Side-chain requirements for a nanobody against the UPF0102 protein Q8A57_03615

The nanobody covers a surface of Q8A57_03615, a UPF0102 protein from Gammaproteobacteria, where strands lie beside the end of a helix and the loop that follows it. Leucines and an isoleucine give this surface a nonpolar character, mixed with glutamines and charged residues. The structures are predictions, and every statement about binding is inferred from them without any measurement.

Target sequence: MIFSIKPKHRKLQNPSAGAMAENRARSWLEKQGLQLLEKNYRTTRGEIDLIMQDGDTLVFVEVRMRQNERFATAAQSIDHRKQQRIISTAQHYLQAQGLWEKIPCRFDAICLQRDTDNGNGYRVEWLQNAFS

Starting nanobody sequence: DVQLVESGGGLVQPGGSLRLSCAASGDDFSILLMGWYRQAPGKQRELVATITFMGTTIYADSVKGRFTISRDNAKNTVYLQMNSLRPEDTAVYYCNAAIYTAGRPLGEYWGQGTLVTVSS

Residues are numbered sequentially along each chain, not by an antibody scheme. All three binding loops, CDR1, CDR2 and CDR3, meet the target. Each mutant is made from and compared with the running best, initially the starting nanobody.

1. Leucine 106 in CDR3, which rests against target Gln53 and Ile103, is changed to tyrosine. Predicted affinity falls sharply. The model cannot place the mutant reliably, so its contacts are unknown. A long aromatic side chain with a polar tip may fit poorly where a compact aliphatic one meets Ile103.

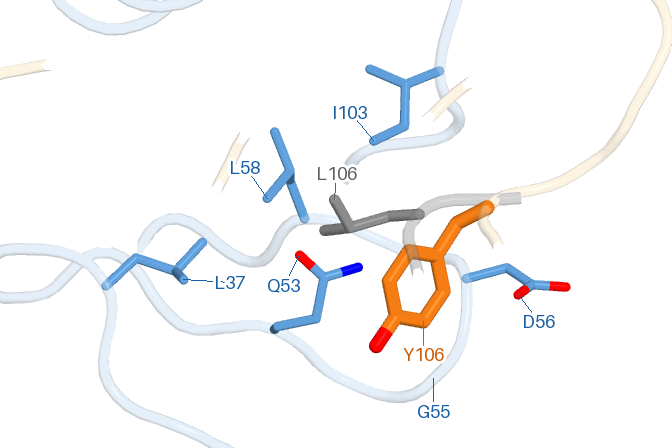
Leucine 106 to tyrosine, with the old side chain in gray, the new one in orange and target residues, including Gln53 and Ile103, in blue. These views use one predicted model apiece and draw its polar contacts as dashes; some don't hold up in repeat predictions, and the text doesn't count them.

2. Two CDR1 substitutions are combined, isoleucine 31 to threonine and leucine 33 to isoleucine. Ile31 only grazes target Gln97, while Leu33 lies against target Gln35. The pair is predicted to impair binding severely, and no dependable complex emerges. Lost nonpolar surface at 31 or altered branching at 33 could be responsible, but their effects cannot be separated.

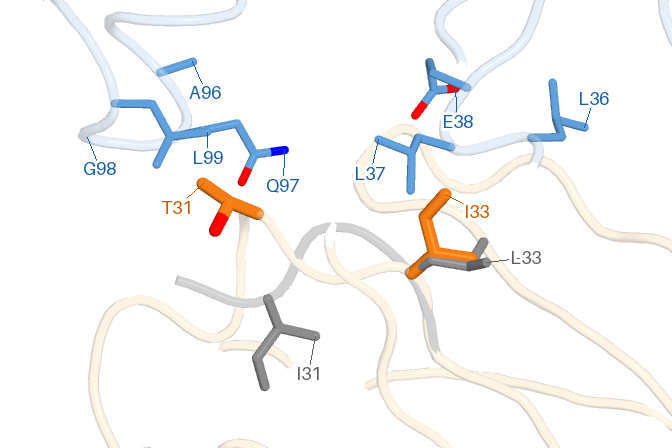
Isoleucine 31 to threonine and leucine 33 to isoleucine, overlaid on the earlier pose near target Leu37 and Gln97.

3. Serine 30 in CDR1, hydrogen-bonded to the backbone of target Gln97, becomes threonine. By the model, this mutant is far less likely to bind, and its position on the target is uncertain. Threonine retains a hydroxyl, but its added methyl group may turn that hydroxyl away from the backbone.

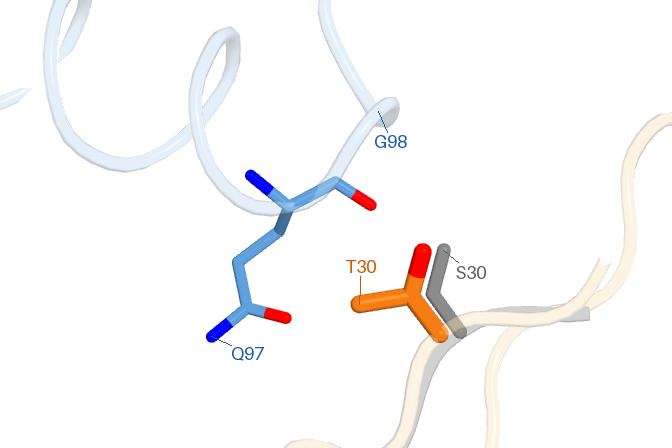
Serine 30 to threonine, superimposed on the earlier pose beside target Gln97 and Gly98.

4. Leucine 33, the CDR1 neighbor of target Gln35, is changed to valine. Predicted affinity decreases steeply, leaving no trustworthy contacts to inspect. Valine is shorter and, like the isoleucine in mutant 2, branches next to the backbone, which suggests that reach and shape matter here beyond hydrophobicity alone.

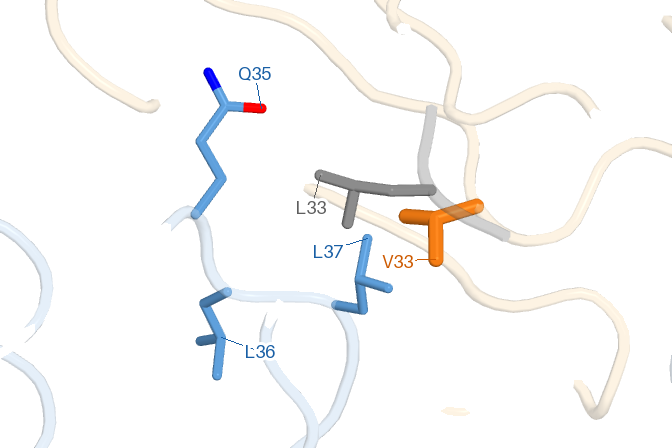
Leucine 33 to valine, with target Gln35, Leu36 and Leu37.

5. The substitution of leucine 32 to phenylalanine alters a CDR1 residue nestled among target Leu37, Leu58 and Leu99. It is expected to hurt binding greatly, and the model settles on no reliable arrangement. The leucines probably interlock too closely to admit a larger, rigid ring, although it too is nonpolar.

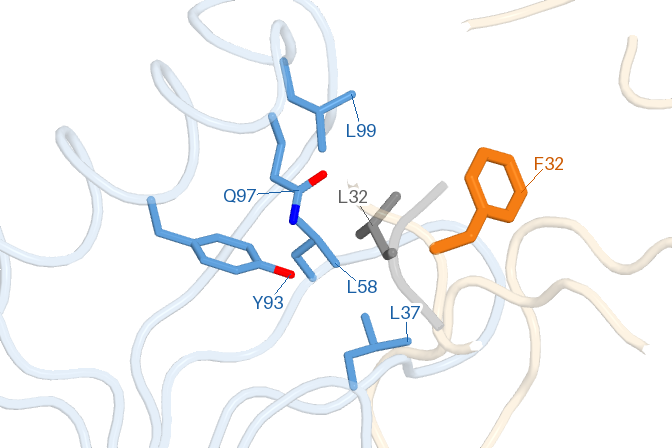
Leucine 32 to phenylalanine, overlaid on the earlier pose among target Leu37, Leu58 and Leu99.

6. Threonine 52 in CDR2 is changed to serine. The threonine touches target Leu37 and Glu38 and forms a hydrogen bond with the latter. Predicted affinity falls a long way, with no well-defined complex. Serine could still supply the hydroxyl, so the missing methyl group probably matters, either for filling space against Leu37 or for orienting the bond.

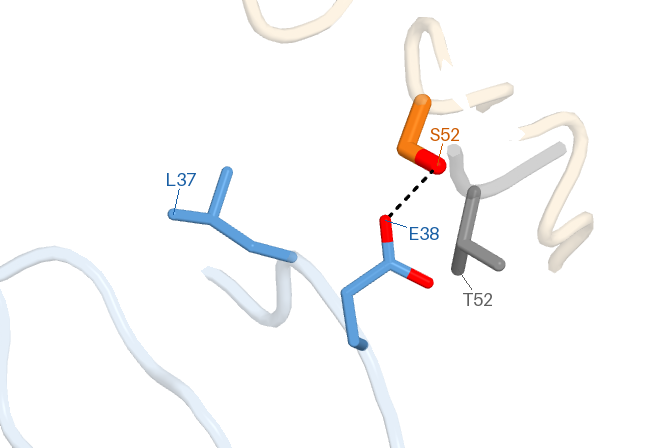
Threonine 52 to serine, next to target Leu37 and Glu38.

7. Phenylalanine 53 in CDR2, which leans on target Gln97 and makes a backbone hydrogen bond to target Glu38, becomes asparagine. The mutant is much less likely to bind, by the model, and cannot be positioned with confidence. A small amide presumably cannot replace the broad face that the ring offers Gln97.

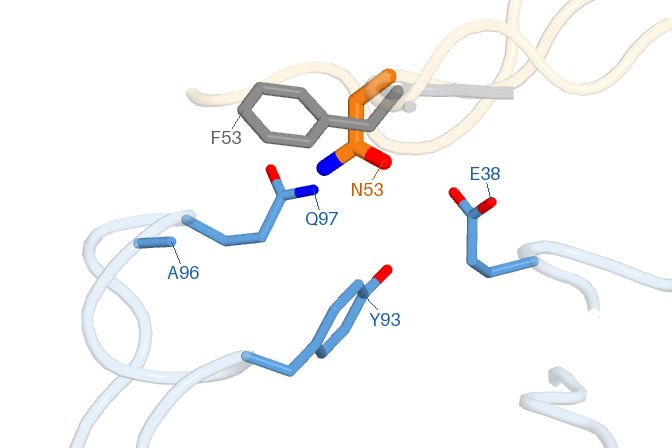
Phenylalanine 53 to asparagine, superimposed on the earlier pose near target Glu38, Tyr93 and Gln97.

8. Isoleucine 58 in CDR2, in only marginal contact with target Leu36, is changed to aspartate. Predicted affinity rises. Asp58 forms a salt bridge with Arg26 on a target helix, and binder Leu33 gains contact with target Leu37. The likely benefit is that an underused nonpolar group gives way to a charge with a complementary partner. This mutant becomes the running best.

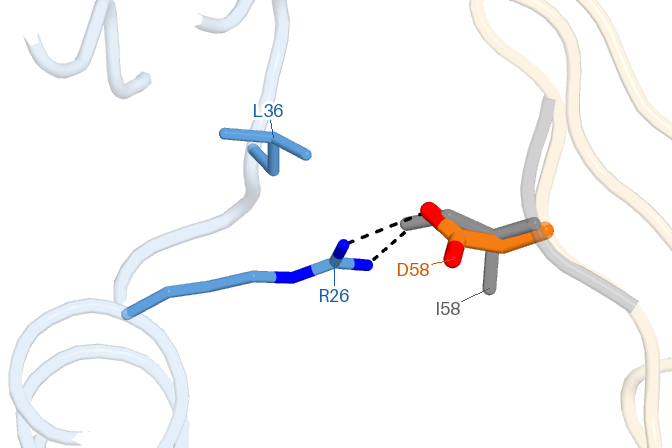
Isoleucine 58 to aspartate, with target Arg26 and Leu36.

9. Leucine 32 to tyrosine is paired with alanine 98 to leucine. Leu32 now contacts target Leu37, Gln97 and Leu99, while Ala98 in CDR3 just brushes target Gln35, Leu37 and Gln53. Together they are predicted to impair binding heavily, and no credible placement remains. The result with phenylalanine at 32 casts suspicion on the tyrosine ring, although neither substitution is isolated here.

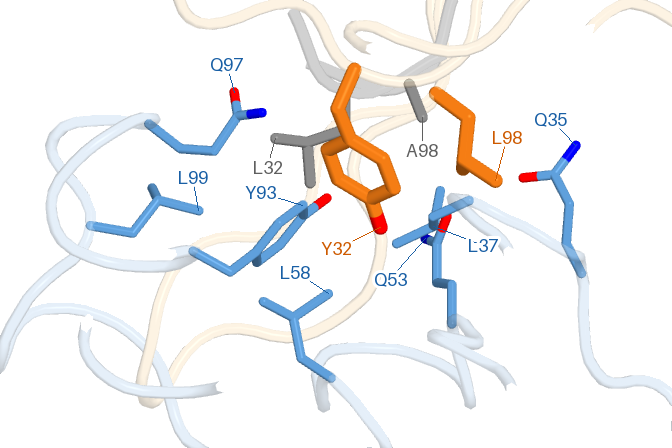
Leucine 32 to tyrosine and alanine 98 to leucine, overlaid on the earlier pose near target Gln35, Leu37 and Leu99.

10. Threonine 56 to serine is combined with tyrosine 100 to glutamate. Thr56 in CDR2 touches target Lys39, and Tyr100 in CDR3 lies against target Leu99 and Lys102. Predicted affinity decreases greatly, and the new contacts cannot be assigned. Glutamate might seem suited to a nearby lysine, but it gives up the ring that covers Leu99. This mutant alone cannot show which substitution is at fault.

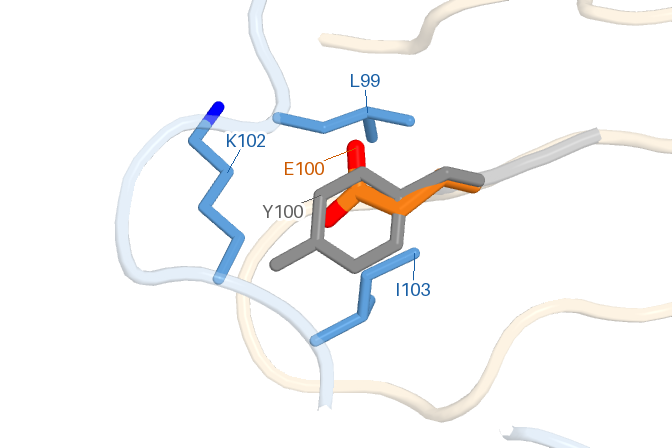
Tyrosine 100 to glutamate, beside target Leu99, Lys102 and Ile103.

11. Proline 105 in CDR3, which sits against Asp56 in a target loop, is changed to lysine. The substitution is expected to hurt binding badly. The model yields no reliable complex, despite the opportunity to pair opposite charges. Proline restricts the backbone and may hold CDR3 in a shape that flexible lysine cannot maintain.

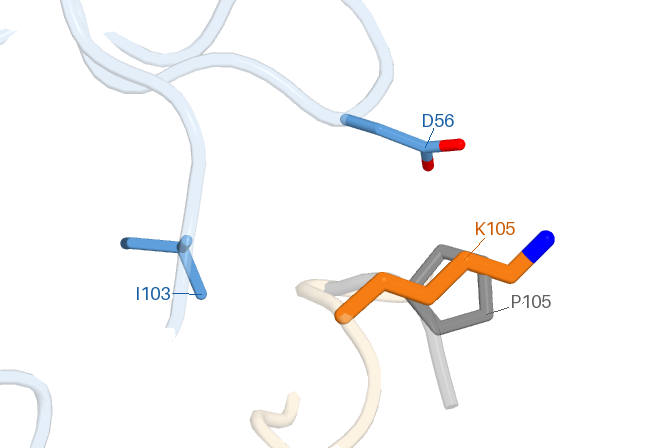
Proline 105 to lysine, with target Asp56 and Ile103.

12. Threonine 56, in contact with target Lys39, is changed to serine on its own. Predicted affinity increases, and Ser56 joins Asp58 in the running best. The serine still touches Lys39, which now also forms a salt bridge with binder Asp58. Removing the methyl group may let the lysine approach the carboxylate. The result also points to glutamate at 100 as the damaging part of mutant 10.

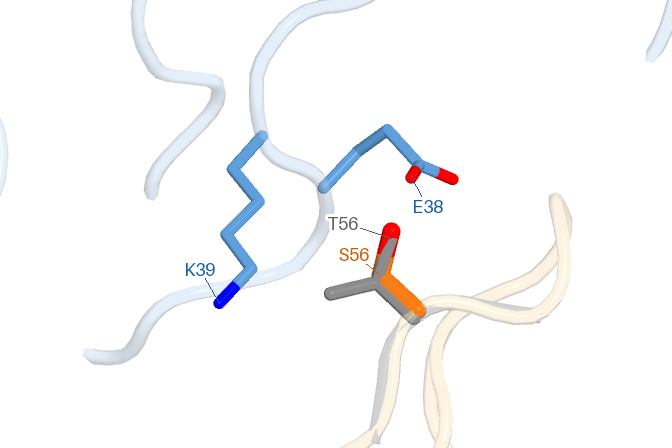
Threonine 56 to serine, near target Glu38 and Lys39.

13. Phenylalanine 53, with its ring against target Gln97 and its backbone bonded to target Glu38, is changed to serine. Predicted affinity falls steeply, and the nanobody has no dependable position. As with asparagine, a small polar side chain probably leaves the surface around Gln97 uncovered.

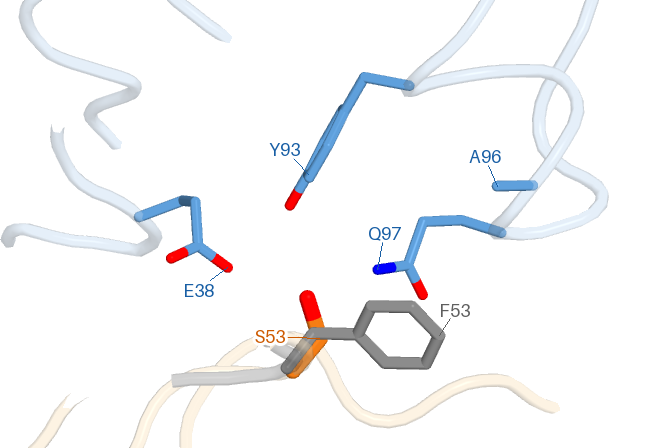
Phenylalanine 53 to serine, overlaid on the earlier pose by target Glu38, Ala96 and Gln97.

14. Phenylalanine 53 to histidine puts a different ring at the same contact with target Gln97 and Glu38. By the model, binding becomes far less likely, again without a credible complex. Histidine is smaller and more polar, so the substitutions at this position together suggest a need for nonpolar bulk that aromaticity alone does not meet.

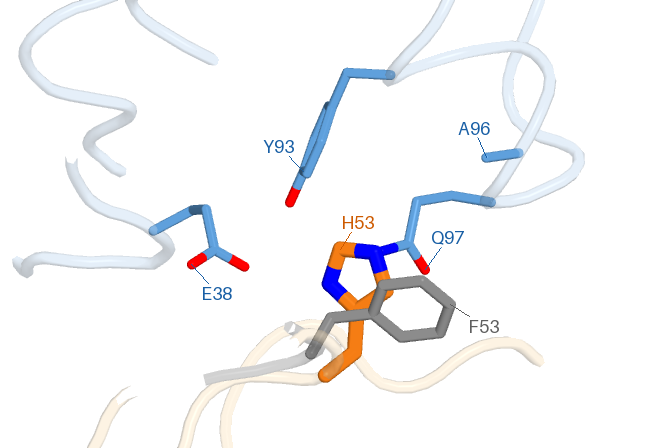
Phenylalanine 53 to histidine, superimposed on the earlier pose near target Glu38, Tyr93 and Gln97.

15. Serine 30 to isoleucine accompanies leucine 33 to glutamine. Ser30 bonds to the backbone of target Gln97, and Leu33 touches target Gln35 and Leu37. Predicted affinity decreases, though less drastically than in the earlier losses. Ile30 trades the hydrogen bond for contact with target Gly98 and Leu99, while Gln33 stays against Leu37 and bonds to the backbone of target Leu36. Elsewhere, binder Asn96 gains a hydrogen bond to target Gln35, and binder Leu106 meets target Asp56. These gains do not explain the decline, which may reflect the lost serine bond or the cost of burying an amide.

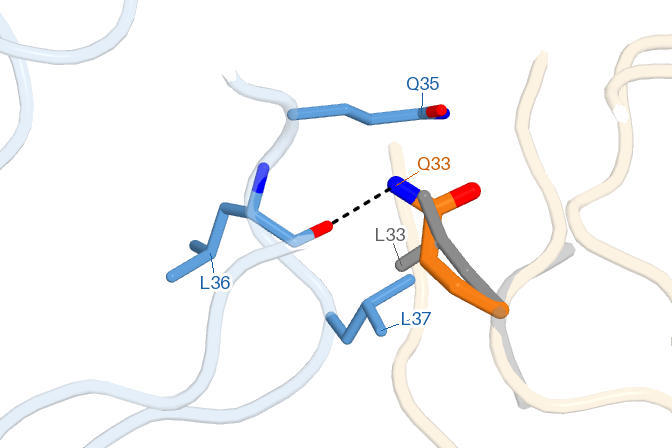
Leucine 33 to glutamine, with target Gln35, Leu36 and Leu37.

16. Threonine 52, which contacts target Leu37 and hydrogen-bonds to target Glu38, becomes asparagine. This is predicted to impair binding severely, and the model cannot locate the mutant with confidence. Both asparagine and serine can donate hydrogen bonds, so the site appears to depend on threonine's particular arrangement of hydroxyl and methyl groups.

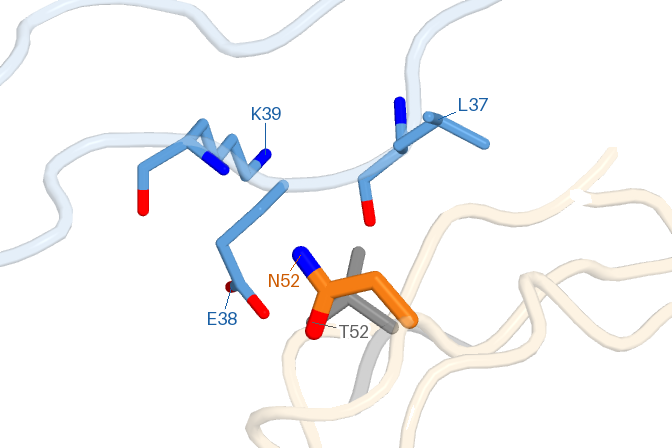
Threonine 52 to asparagine, overlaid on the earlier pose beside target Leu37, Glu38 and Lys39.

17. Alanine 98 to phenylalanine and leucine 106 to isoleucine are made together in CDR3. Ala98 scarcely reaches target Gln35, Leu37 and Gln53, while Leu106 rests on target Gln53 and Ile103. The pair is predicted to improve binding and enters the running best. Phe98 lies against Gln35 and Leu37, as binder Leu33 loses its Gln35 contact. Ile106 keeps the leucine's partners, reaches target Leu58 and adds a backbone hydrogen bond to Gln53. Fuller coverage of the target's strands is a plausible cause, but neither substitution can be credited alone.

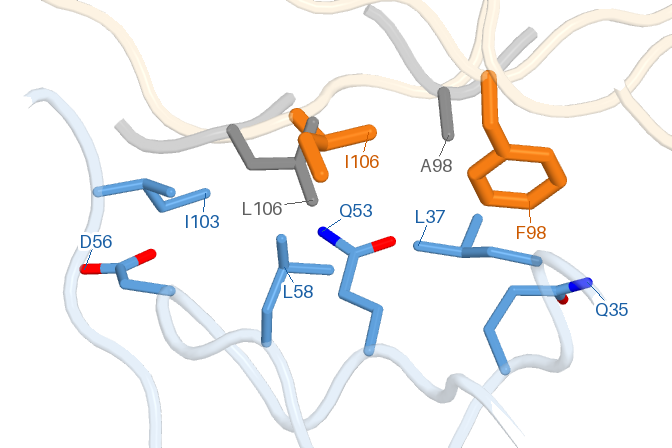
Alanine 98 to phenylalanine and leucine 106 to isoleucine, among target Gln35, Leu37, Gln53, Leu58 and Ile103.

The best design overall is mutant 17, which carries Ser56, Asp58, Phe98 and Ile106 and is, by the model, far more likely to bind than the starting nanobody.

Final sequence: DVQLVESGGGLVQPGGSLRLSCAASGDDFSILLMGWYRQAPGKQRELVATITFMGSTDYADSVKGRFTISRDNAKNTVYLQMNSLRPEDTAVYYCNAFIYTAGRPIGEYWGQGTLVTVSS

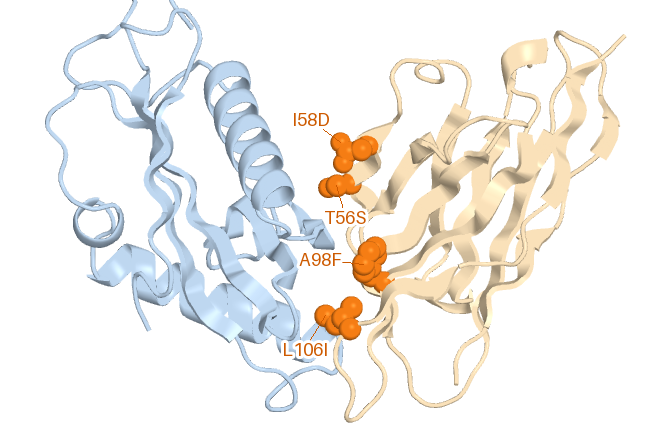
The whole final complex, with the target in pale blue, the binder in pale orange and the side chains that differ from the start as orange spheres.

Against this target, the predictions favor closely fitted nonpolar side chains over Leu37, Leu58, Leu99 and Ile103. The binder provides Leu32, Leu33 and Tyr100, along with Phe98 and Ile106, which are supported only as a pair. Binder Phe53 covers target Gln97, and binder Pro105 meets target Asp56. The favored polar contacts are equally specific: serine at 30 for the backbone of target Gln97, threonine at 52 for target Glu38, and aspartate at 58, with a small serine at 56, for target Arg26 and Lys39. Binder Met54 also contacts target Glu38 and Tyr41, but its importance is untested.

The predictions argue against aromatic rings at binder position 32, branching next to the backbone at 33, smaller polar residues at 53, glutamate at 100, lysine at 105 and tyrosine at 106. Even exchanges between serine and threonine are disfavored at 30 and 52. The modelled gains come from mutants that largely preserve these contacts while adding complementary charge or bulk where the starting nanobody touches the target only lightly.